# Substitutions in an antibody Fv modeled against a Chitinophaga SdpI/YhfL family protein

The binder covered a surface of the target, an SdpI/YhfL family protein from Chitinophaga, where a helical patch adjoined a highly charged loop near the C-terminus.

Target sequence: MKEIIQSTYFNASLLAGIVFLTMGFFIRRFPPKSKNTWYGYRSTLSTKNTAMWYAANNHAAYISRRLGTLLIIFGIGCAIFFTRQTEVFFYCTITPVIMSVLYMAGYTEWRLSQEFDEEGNRMEE

Starting Fv: VH: QVQLVQSGAEVKKPGASVKVSCKAFGYTFTSYTIHWVRQAPGQGLEWVGWISPKRGRTNYAQKFQGRVTMTRDTSISTAYMELSRLRSDDTAVYYCARNDYDDNTFDIWGQGTMVTVSS VL: DIQMTQSPSSVSASVGDRVTIACRASESIKGLLNWYQQRPGKAPQLLIYAADNLESGVPSRFSGSGSGTDFTLTINSLQPEDFATYYCQQNLGPSATFGGGTKLEIK

Predicted starting complex, target first:
């Protein structure tokens, strides 16, 4: 147990990547049925109506799985490249996690703005 | 009191066009999408299309593409549905309904407009 | 456009009976299904939205369930005023297609 914590495989990118991937598959399998559900992607747009709620959570689950996979690959790469848990190692592994959180929110909001009009009507077909 | 009031019954010959109006009362007309739904005598409900009043965007059922035109006049809070090249099977009651976008439900319906196409 | 199939097309039942009406979508609509009641000569009225939420003023004997492609409307203790035609309607969008309807008749 102590050896796992001291390993370069114990890094922010790998851990967050596993969380993103797991969360993305969970939401894909068990979509939150209403905006009153205790989990799910929440924003002003996603809670506007039920159709937007479902679409937002579908997009968030999709991108979460992709970002999770990329973070896992990057985290393993960092674990191999760095021989010790240096300060640079921590910055390199945590920065992609922060950027991934921002990207997930930006992607999901952008997809909602493309699929729905200002009145909540779905535009794509 | 929120309501939708439609124009009166129409009798048309095959090949003609009909334009049904739907005037909104008691709410901000530009904030809600108007759907059009028809019902042939003794038959079920059939969705025709919707119009978003703020920008005039429309979406039509595939069955009616090319024959239906939906418009609105925001100055008098009125939506219109025009159906061209009428056939006897277009005989139906045509309803307008307001879409409550919070839940995407038809919460307010007009009284219906009977359109009869006699051959 | 998404196809909505209702069954049965008609039901004969007595006051106090439990009636179940089914609705199936041609593709997943998640929980985006509404139920409407139409009395003869009247415009339809909303009963249930988002598959299982009762509209304000609707008696508690009405209930809805389902998600994905298979949905049901249940009336637990049929009353004389429930004699009407019932429609399901998908609101996934951009279309808003209806089921063929189920006519509820009193024996």
């Amino acid at each position: 147990m102590k050896e796992i914590i001291q390993s370069t495989y114990f890094n922010a990118s790998l851990l967050a990547g596993i969380v993103f991937l797991t969360m993305g598959f969970f939401i894909r399998r068990f979509p939150p049925k209403s905006k009153n559900t205790w989990y799910g992607y929440r924003s002003t747009l996603s809670t506007k109506n039920t159709a937007m709620w479902y679409a937002a959570n579908n997009h968030a689950a999709y991108i979460s799985r992709r970002l999770g996979t990329l973070l896992i690959i990057f985290g393993i790469g960092c674990a191999i490249f760095f021989t010790r848990q240096t300060e640079v190692f921590f910055y390199c592994t945590i920065t992609p996690v922060i950027m991934s959180v921002l990207y997930m929110a930006g992607y999901t909001e952008w997809r909602l703005s493309q699929e729905f009009d200002e009145e909540g009507n779905r535009m794509e077909e | 009191q929120v309501q939708l009031v439609q124009s009166g019954a129409e009798v048309k010959k095959p090949g003609a066009s009909v334009k049904v109006s739907c005037k909104a009362f008691g709410y901000t007309f530009t904030s809600y999408t108007i759907h059009w739904v028809r019902q042939a005598p003794g038959q079920g409900l059939e969705w025709v299309g919707w119009i978003s009043p703020k920008r005039g965007r429309t979406n039509y059922a595939q069955k009616f593409q090319g024959r239906v035109t939906m418009t609105r006049d925001t100055s008098i809070s009125t939506a219109y549905m025009e159906l061209s090249r009428l056939r006897s099977d277009d005989t139906a009651v045509y309803y307008c309904a307001r879409n409550d976008y919070d839940d995407n439900t038809f919460d307010i319906w007009g009284q219906g407009t009977m359109v009869t196409v006699s051959s | 456009d998404i196809q909505m199939t209702q069954s049965p097309s008609s039901v004969s039942a007595s006051v106090g009976d439990r009636v179940t009406i089914a609705c199936r979508a041609s593709e997943s609509i998640k929980g985006l299904l509404n139920w409407y009641q139409q009395r003869p000569g009247k415009a339809p009225q909303l009963l249930i939205y988002a598959a299982d939420n009762l509209e304000s003023g609707v008696p508690s004997r009405f209930s809805g369930s389902g998600s994905g492609t298979d949905f049901t409307l249940t009336i637990n203790s049929l009353q004389p005023e429930d004699f009407a035609t019932y429609y399901c309607q998908q609101n996934l969008g951009p279309s808003a297609t209806f089921g063929g309807g189920t006519k509820l008749e009193i024996k």

All structures came from modeling the target and binder together, so every contact and binding outcome is a prediction rather than a measurement. Binder residues are prefixed HC (heavy chain) or LC (light chain), and unprefixed residues belong to the target. Numbering is sequential along each chain.

## Step 1: HC S52T, HC N99Y and HC Y101F

These three substitutions were predicted to impair binding and were dropped. In the parent sequence, HC S52 in CDR-H2 hydrogen-bonded to E119, while in CDR-H3, HC Y101 lay against K48 and E119 and HC N99 had no stable contact. The variant could not be placed reliably, and no single substitution could be blamed.

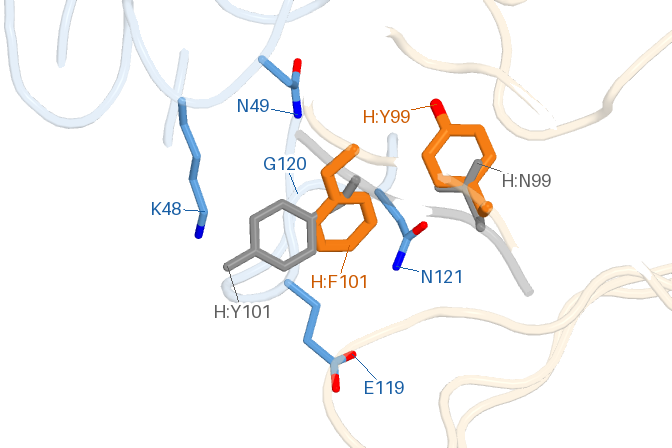
HC Y101F and HC N99Y with K48, N49, E119, G120 and N121, showing old side chains in gray, new ones in orange and target residues in blue. Only one of the repeated predictions is pictured each time, with dashes for its possible hydrogen bonds; the text follows the consensus of the predictions, so the two can differ.

## Step 2: LC K30Y and LC L92W

With this pair, the Fv was more likely to bind, by the model, and became the parent sequence. LC Y30 in CDR-L1 kept the lysine's contact with Y54 and also reached N58, forming a hydrogen bond. LC W92 in CDR-L3 retained the leucine's packing and backbone hydrogen bond with R122 while extending over A51, Y54 and A55. Elsewhere, HC N104 gained a hydrogen bond to the A51 backbone. Broad aromatic rings plausibly suited this alanine and tyrosine surface.

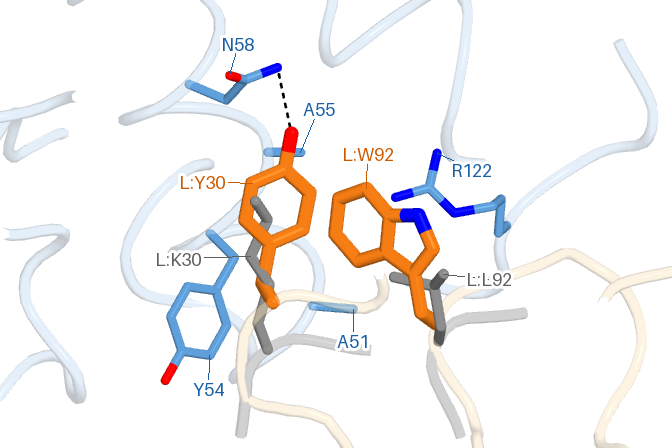
LC L92W and LC K30Y with A51, Y54, A55, N58 and R122.

## Step 3: HC D103Y

HC D103Y left predicted binding essentially unchanged and was not kept. Both aspartate and tyrosine only grazed T50 from CDR-H3. The hydrogen bond from HC N104 to A51 and the contact of LC P94 with M123 disappeared at no evident cost.

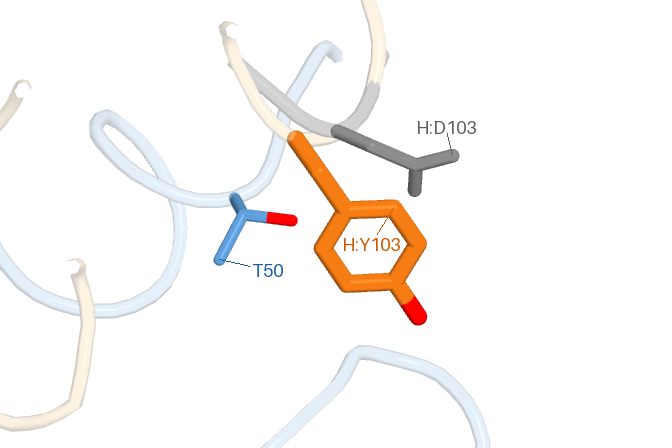
HC D103Y with T50.

## Step 4: LC W92D

LC W92D was predicted to impair binding severely and was discarded. The tryptophan had spanned A51, Y54, A55 and R122, whereas aspartate yielded no dependable complex. A small, charged side chain probably could not cover this largely nonpolar patch, despite the nearby arginine.

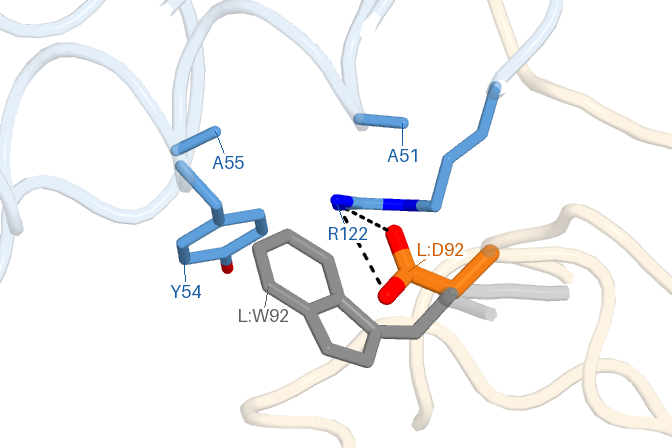
LC W92D with A51, Y54, A55 and R122.

## Step 5: HC S52K

The model rated HC S52K less likely to bind, so the serine stayed. It had hydrogen-bonded to E119, and with lysine the binding arrangement became uncertain. Although lysine complements glutamate in charge, it may have been too long for this position.

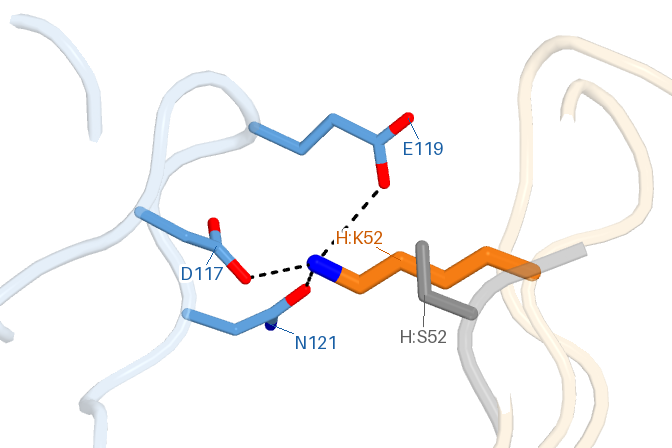
HC S52K with D117, E119 and N121.

## Step 6: HC Y101P and LC P94K

Together these made little difference to predicted binding, and the parent sequence stood. HC Y101 had only brushed K48, N49, T50 and E119, and proline still brushed N49 and T50. In CDR-L3, LC P94 had rested against R122, M123 and E124, whereas lysine met M123 and E125. HC D102 lost its backbone-to-backbone hydrogen bond with T50.

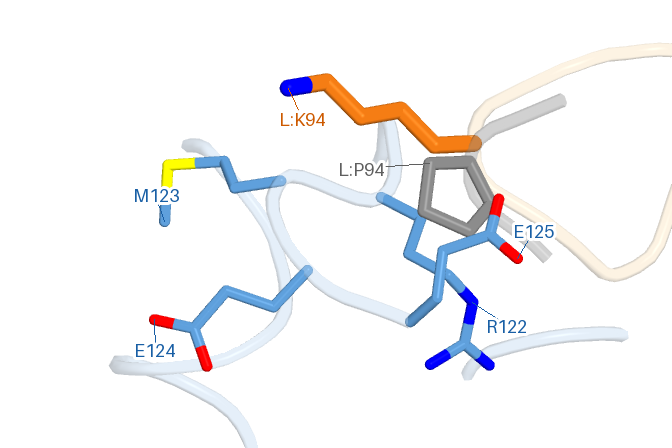
LC P94K with R122, M123, E124 and E125.

## Step 7: HC Y101P, HC D102E and HC N104L

This CDR-H3 combination was predicted to improve binding and was carried forward. HC E102 kept the aspartate's backbone hydrogen bonds with T50 and added a salt bridge to K35, presumably through its longer reach. HC L104 exchanged a hydrogen bond to the A51 backbone for packing against N49 and A51. HC P101 remained peripheral, like the tyrosine, which suggested that the gain came from the other two, although neither was tested alone.

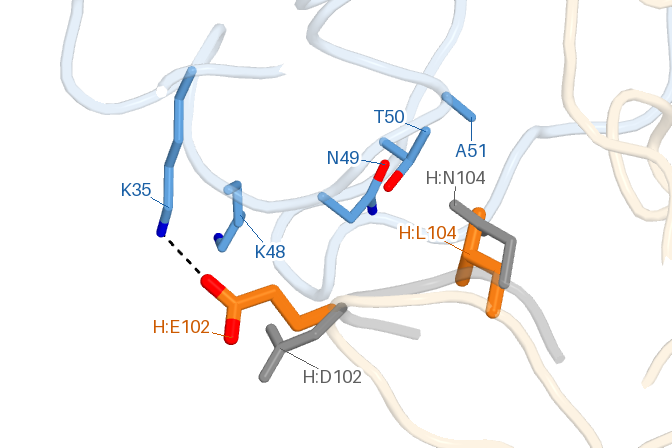
HC D102E and HC N104L with K35, K48, N49, T50 and A51.

## Step 8: LC G31D

LC G31D made binding less likely, by the model, and was rejected. Where the CDR-L1 glycine had skimmed Y54, aspartate packed against it, hydrogen-bonded to it and formed a salt bridge with K33. However, the hydrogen bonds from HC E102 to T50 and from LC Y30 to N58 were lost. The local gains may have shifted the Fv away from more valuable contacts.

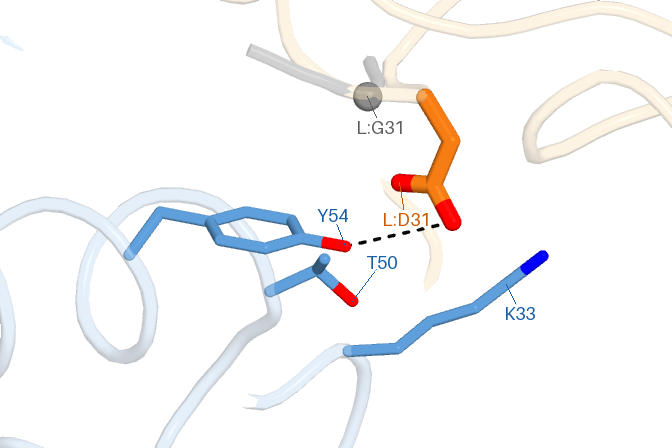
LC G31D with K33, T50 and Y54.

## Step 9: HC D103Y and LC G31D

The pair was predicted to impair binding and was set aside. HC Y103 lost the aspartate's faint contact with T50. LC D31 again engaged Y54, now without the salt bridge, and the same hydrogen bonds to T50 and N58 vanished. The resemblance to step 8 pointed to LC G31D as the likely cause.

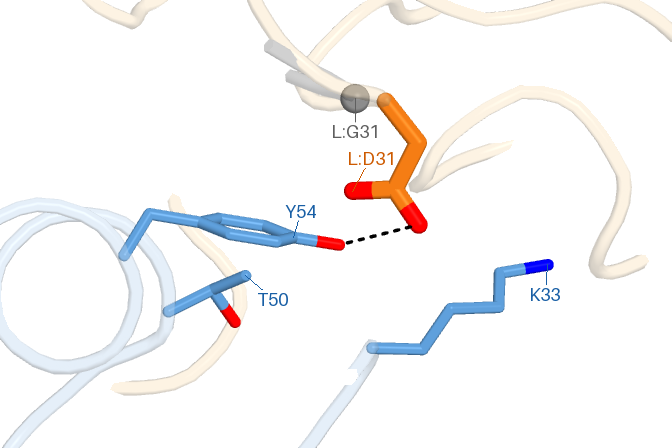
LC G31D with target residues K33, T50 and Y54.

## Step 10: LC P94K

Alone, LC P94K left the Fv about as likely to bind in the model, and proline was retained. Packing against R122 and E124 gave way to glancing contacts with R122, M123 and E125. Lysine offered no evident advantage near the acidic C-terminus.

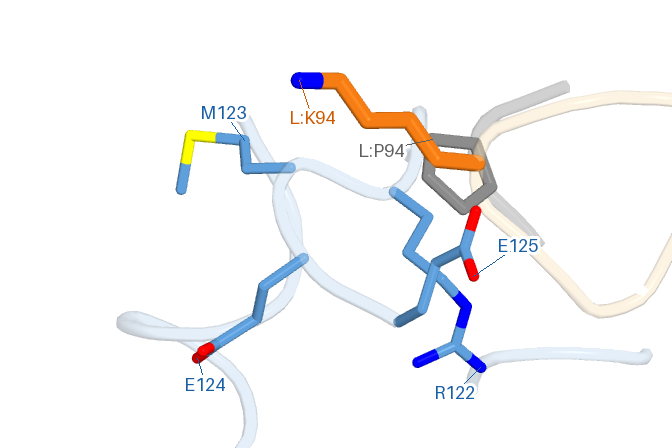
LC P94K with target residues R122, M123, E124 and E125.

## Step 11: HC R55A

Predicted binding held steady with HC R55A, which was not adopted. The CDR-H2 arginine had packed against E118 and formed a salt bridge with it, whereas alanine only grazed E119. That bridge appeared dispensable, as ion pairs exposed to water often are.

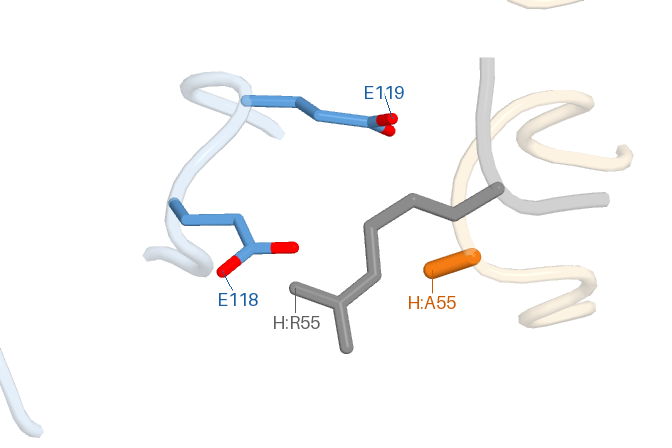
HC R55A with E118 and E119.

## Step 12: LC L32R

By the model, LC L32R was far less likely to bind, and it was dropped. The CDR-L1 leucine had sat against T50, A51 and Y54, and the variant had no reliable placement. Burying a long, charged side chain there was probably costly.

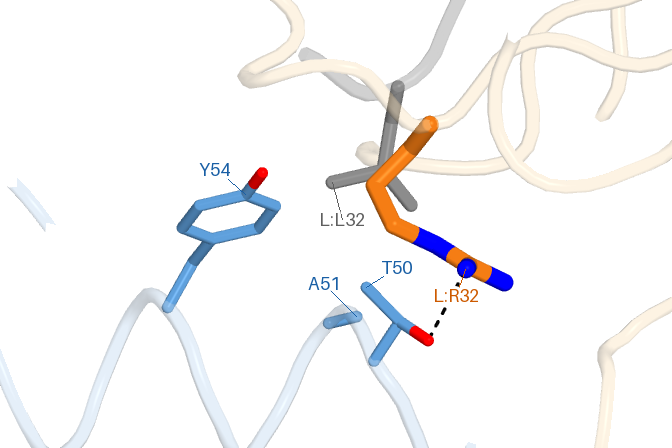
LC L32R with T50, A51 and Y54.

## Step 13: HC W50T, HC S52Y and LC L32S

These substitutions were predicted to impair binding greatly and were discarded. They replaced the CDR-H2 tryptophan lying against N121, the serine bonded to E119 and the leucine covering T50, A51 and Y54. No credible complex emerged. Both parts of the site were probably disturbed, but the individual effects could not be separated.

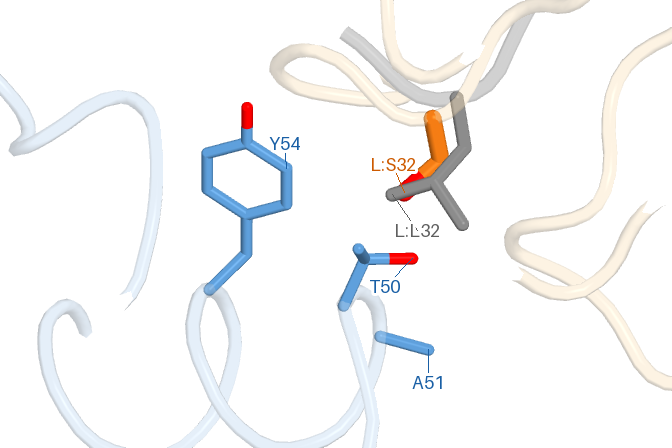
LC L32S with T50, A51 and Y54.

## Step 14: LC W92L and LC P94Y

The modeled likelihood of binding fell sharply with this pair, leaving the parent sequence in place. LC W92 had linked the helical patch to R122, and LC P94 had contacted R122 and E124. The variant's contacts could not be assigned. Leucine had covered less surface in the starting Fv but had still allowed a defined complex, so the bulky tyrosine may also have contributed.

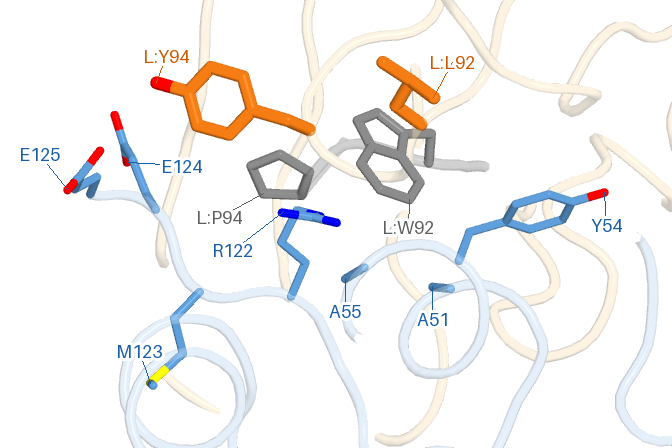
LC W92L and LC P94Y with A51, Y54, A55, R122, M123, E124 and E125.

## Step 15: HC T33Q, HC K54R and LC Y30L

This variant was much less likely to bind, by the model, and was not kept. HC Q33 in CDR-H1, like threonine, scarcely reached N121. HC R54 in CDR-H2 turned a slight contact with E119 into a salt bridge, while LC L30 touched Y54 and N58 without the tyrosine's hydrogen bond. The contacts of HC W50 with N121, HC S52 with E119 and HC L104 with N49 also disappeared. These losses apparently outweighed the new bridge.

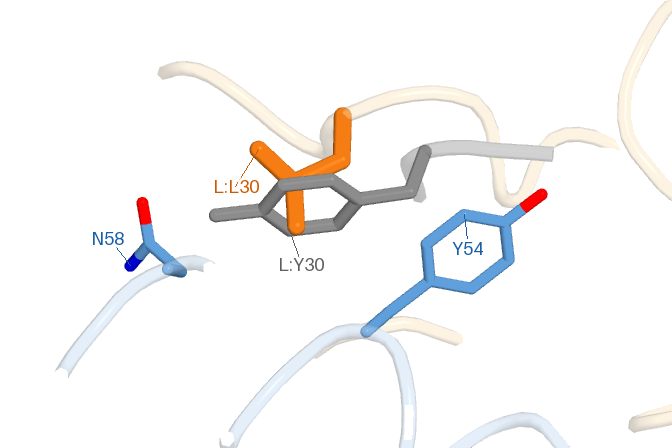
LC Y30L with Y54 and N58.

## Step 16: HC K54N and LC Y30L

The two were predicted to impair binding strongly and were rejected. HC N54 hydrogen-bonded to E119, which lysine had only brushed. LC L30 again lacked the hydrogen bond to N58, and LC W92 lost its backbone hydrogen bond to R122. Its presence in both steps 15 and 16 implicated LC Y30L, without isolating it.

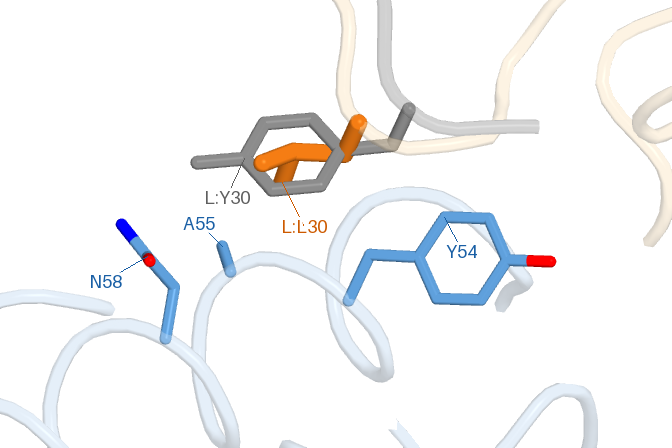
LC Y30L with Y54, A55 and N58.

## Step 17: HC T33N

HC T33N was predicted to improve binding and was adopted. Threonine had made only marginal contact with N121 in the parent sequence, whereas asparagine formed a hydrogen bond. The longer glutamine in step 15 had formed none, suggesting that the amide's placement mattered, although that variant carried other changes.

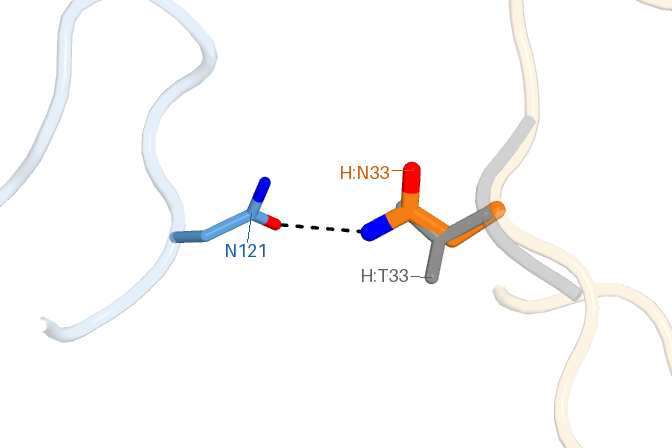
HC T33N with N121.

## The resulting Fv

The best design came from step 17 and combined HC T33N, HC Y101P, HC D102E, HC N104L, LC K30Y and LC L92W. By the model, it was far more likely to bind than the starting Fv, and its interface was predicted with moderate confidence.

Final Fv: VH: QVQLVQSGAEVKKPGASVKVSCKAFGYTFTSYNIHWVRQAPGQGLEWVGWISPKRGRTNYAQKFQGRVTMTRDTSISTAYMELSRLRSDDTAVYYCARNDPEDLTFDIWGQGTMVTVSS VL: DIQMTQSPSSVSASVGDRVTIACRASESIYGLLNWYQQRPGKAPQLLIYAADNLESGVPSRFSGSGSGTDFTLTINSLQPEDFATYYCQQNWGPSATFGGGTKLEIK

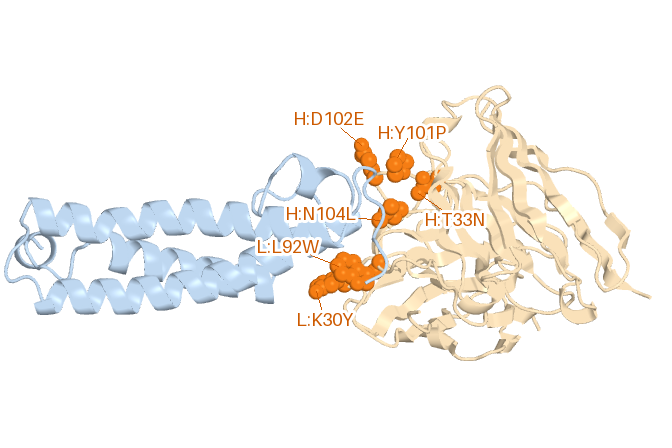
The whole final complex, with the target in pale blue, the binder in pale orange and side chains that differ from the start as orange spheres.

## What the predictions favored

On the helical patch around A51 and Y54, the predictions favored aromatic and nonpolar side chains: LC W92 reaching across to R122, LC L32 against T50, A51 and Y54, and LC Y30 hydrogen-bonding to N58. HC L104 added contact with A51. Beside this patch, HC E102 held T50 through backbone hydrogen bonds and paired with K35, while LC D52, never varied, paired with K33.

Along the C-terminal loop, they favored short polar side chains, with HC N33 bonding to N121 and HC S52 to E119. HC W50 lay against N121 and HC R57 paired with D117 and E118, though neither contribution was isolated. HC R55, HC D103 and LC P94 each tolerated the single substitution tried.

The predictions argued against charged replacements for LC L32 or LC W92, larger residues in place of HC S52, aspartate in place of LC G31 and, less certainly, leucine in place of LC Y30. New salt bridges brought no net predicted benefit in variants that lost established hydrogen bonds elsewhere.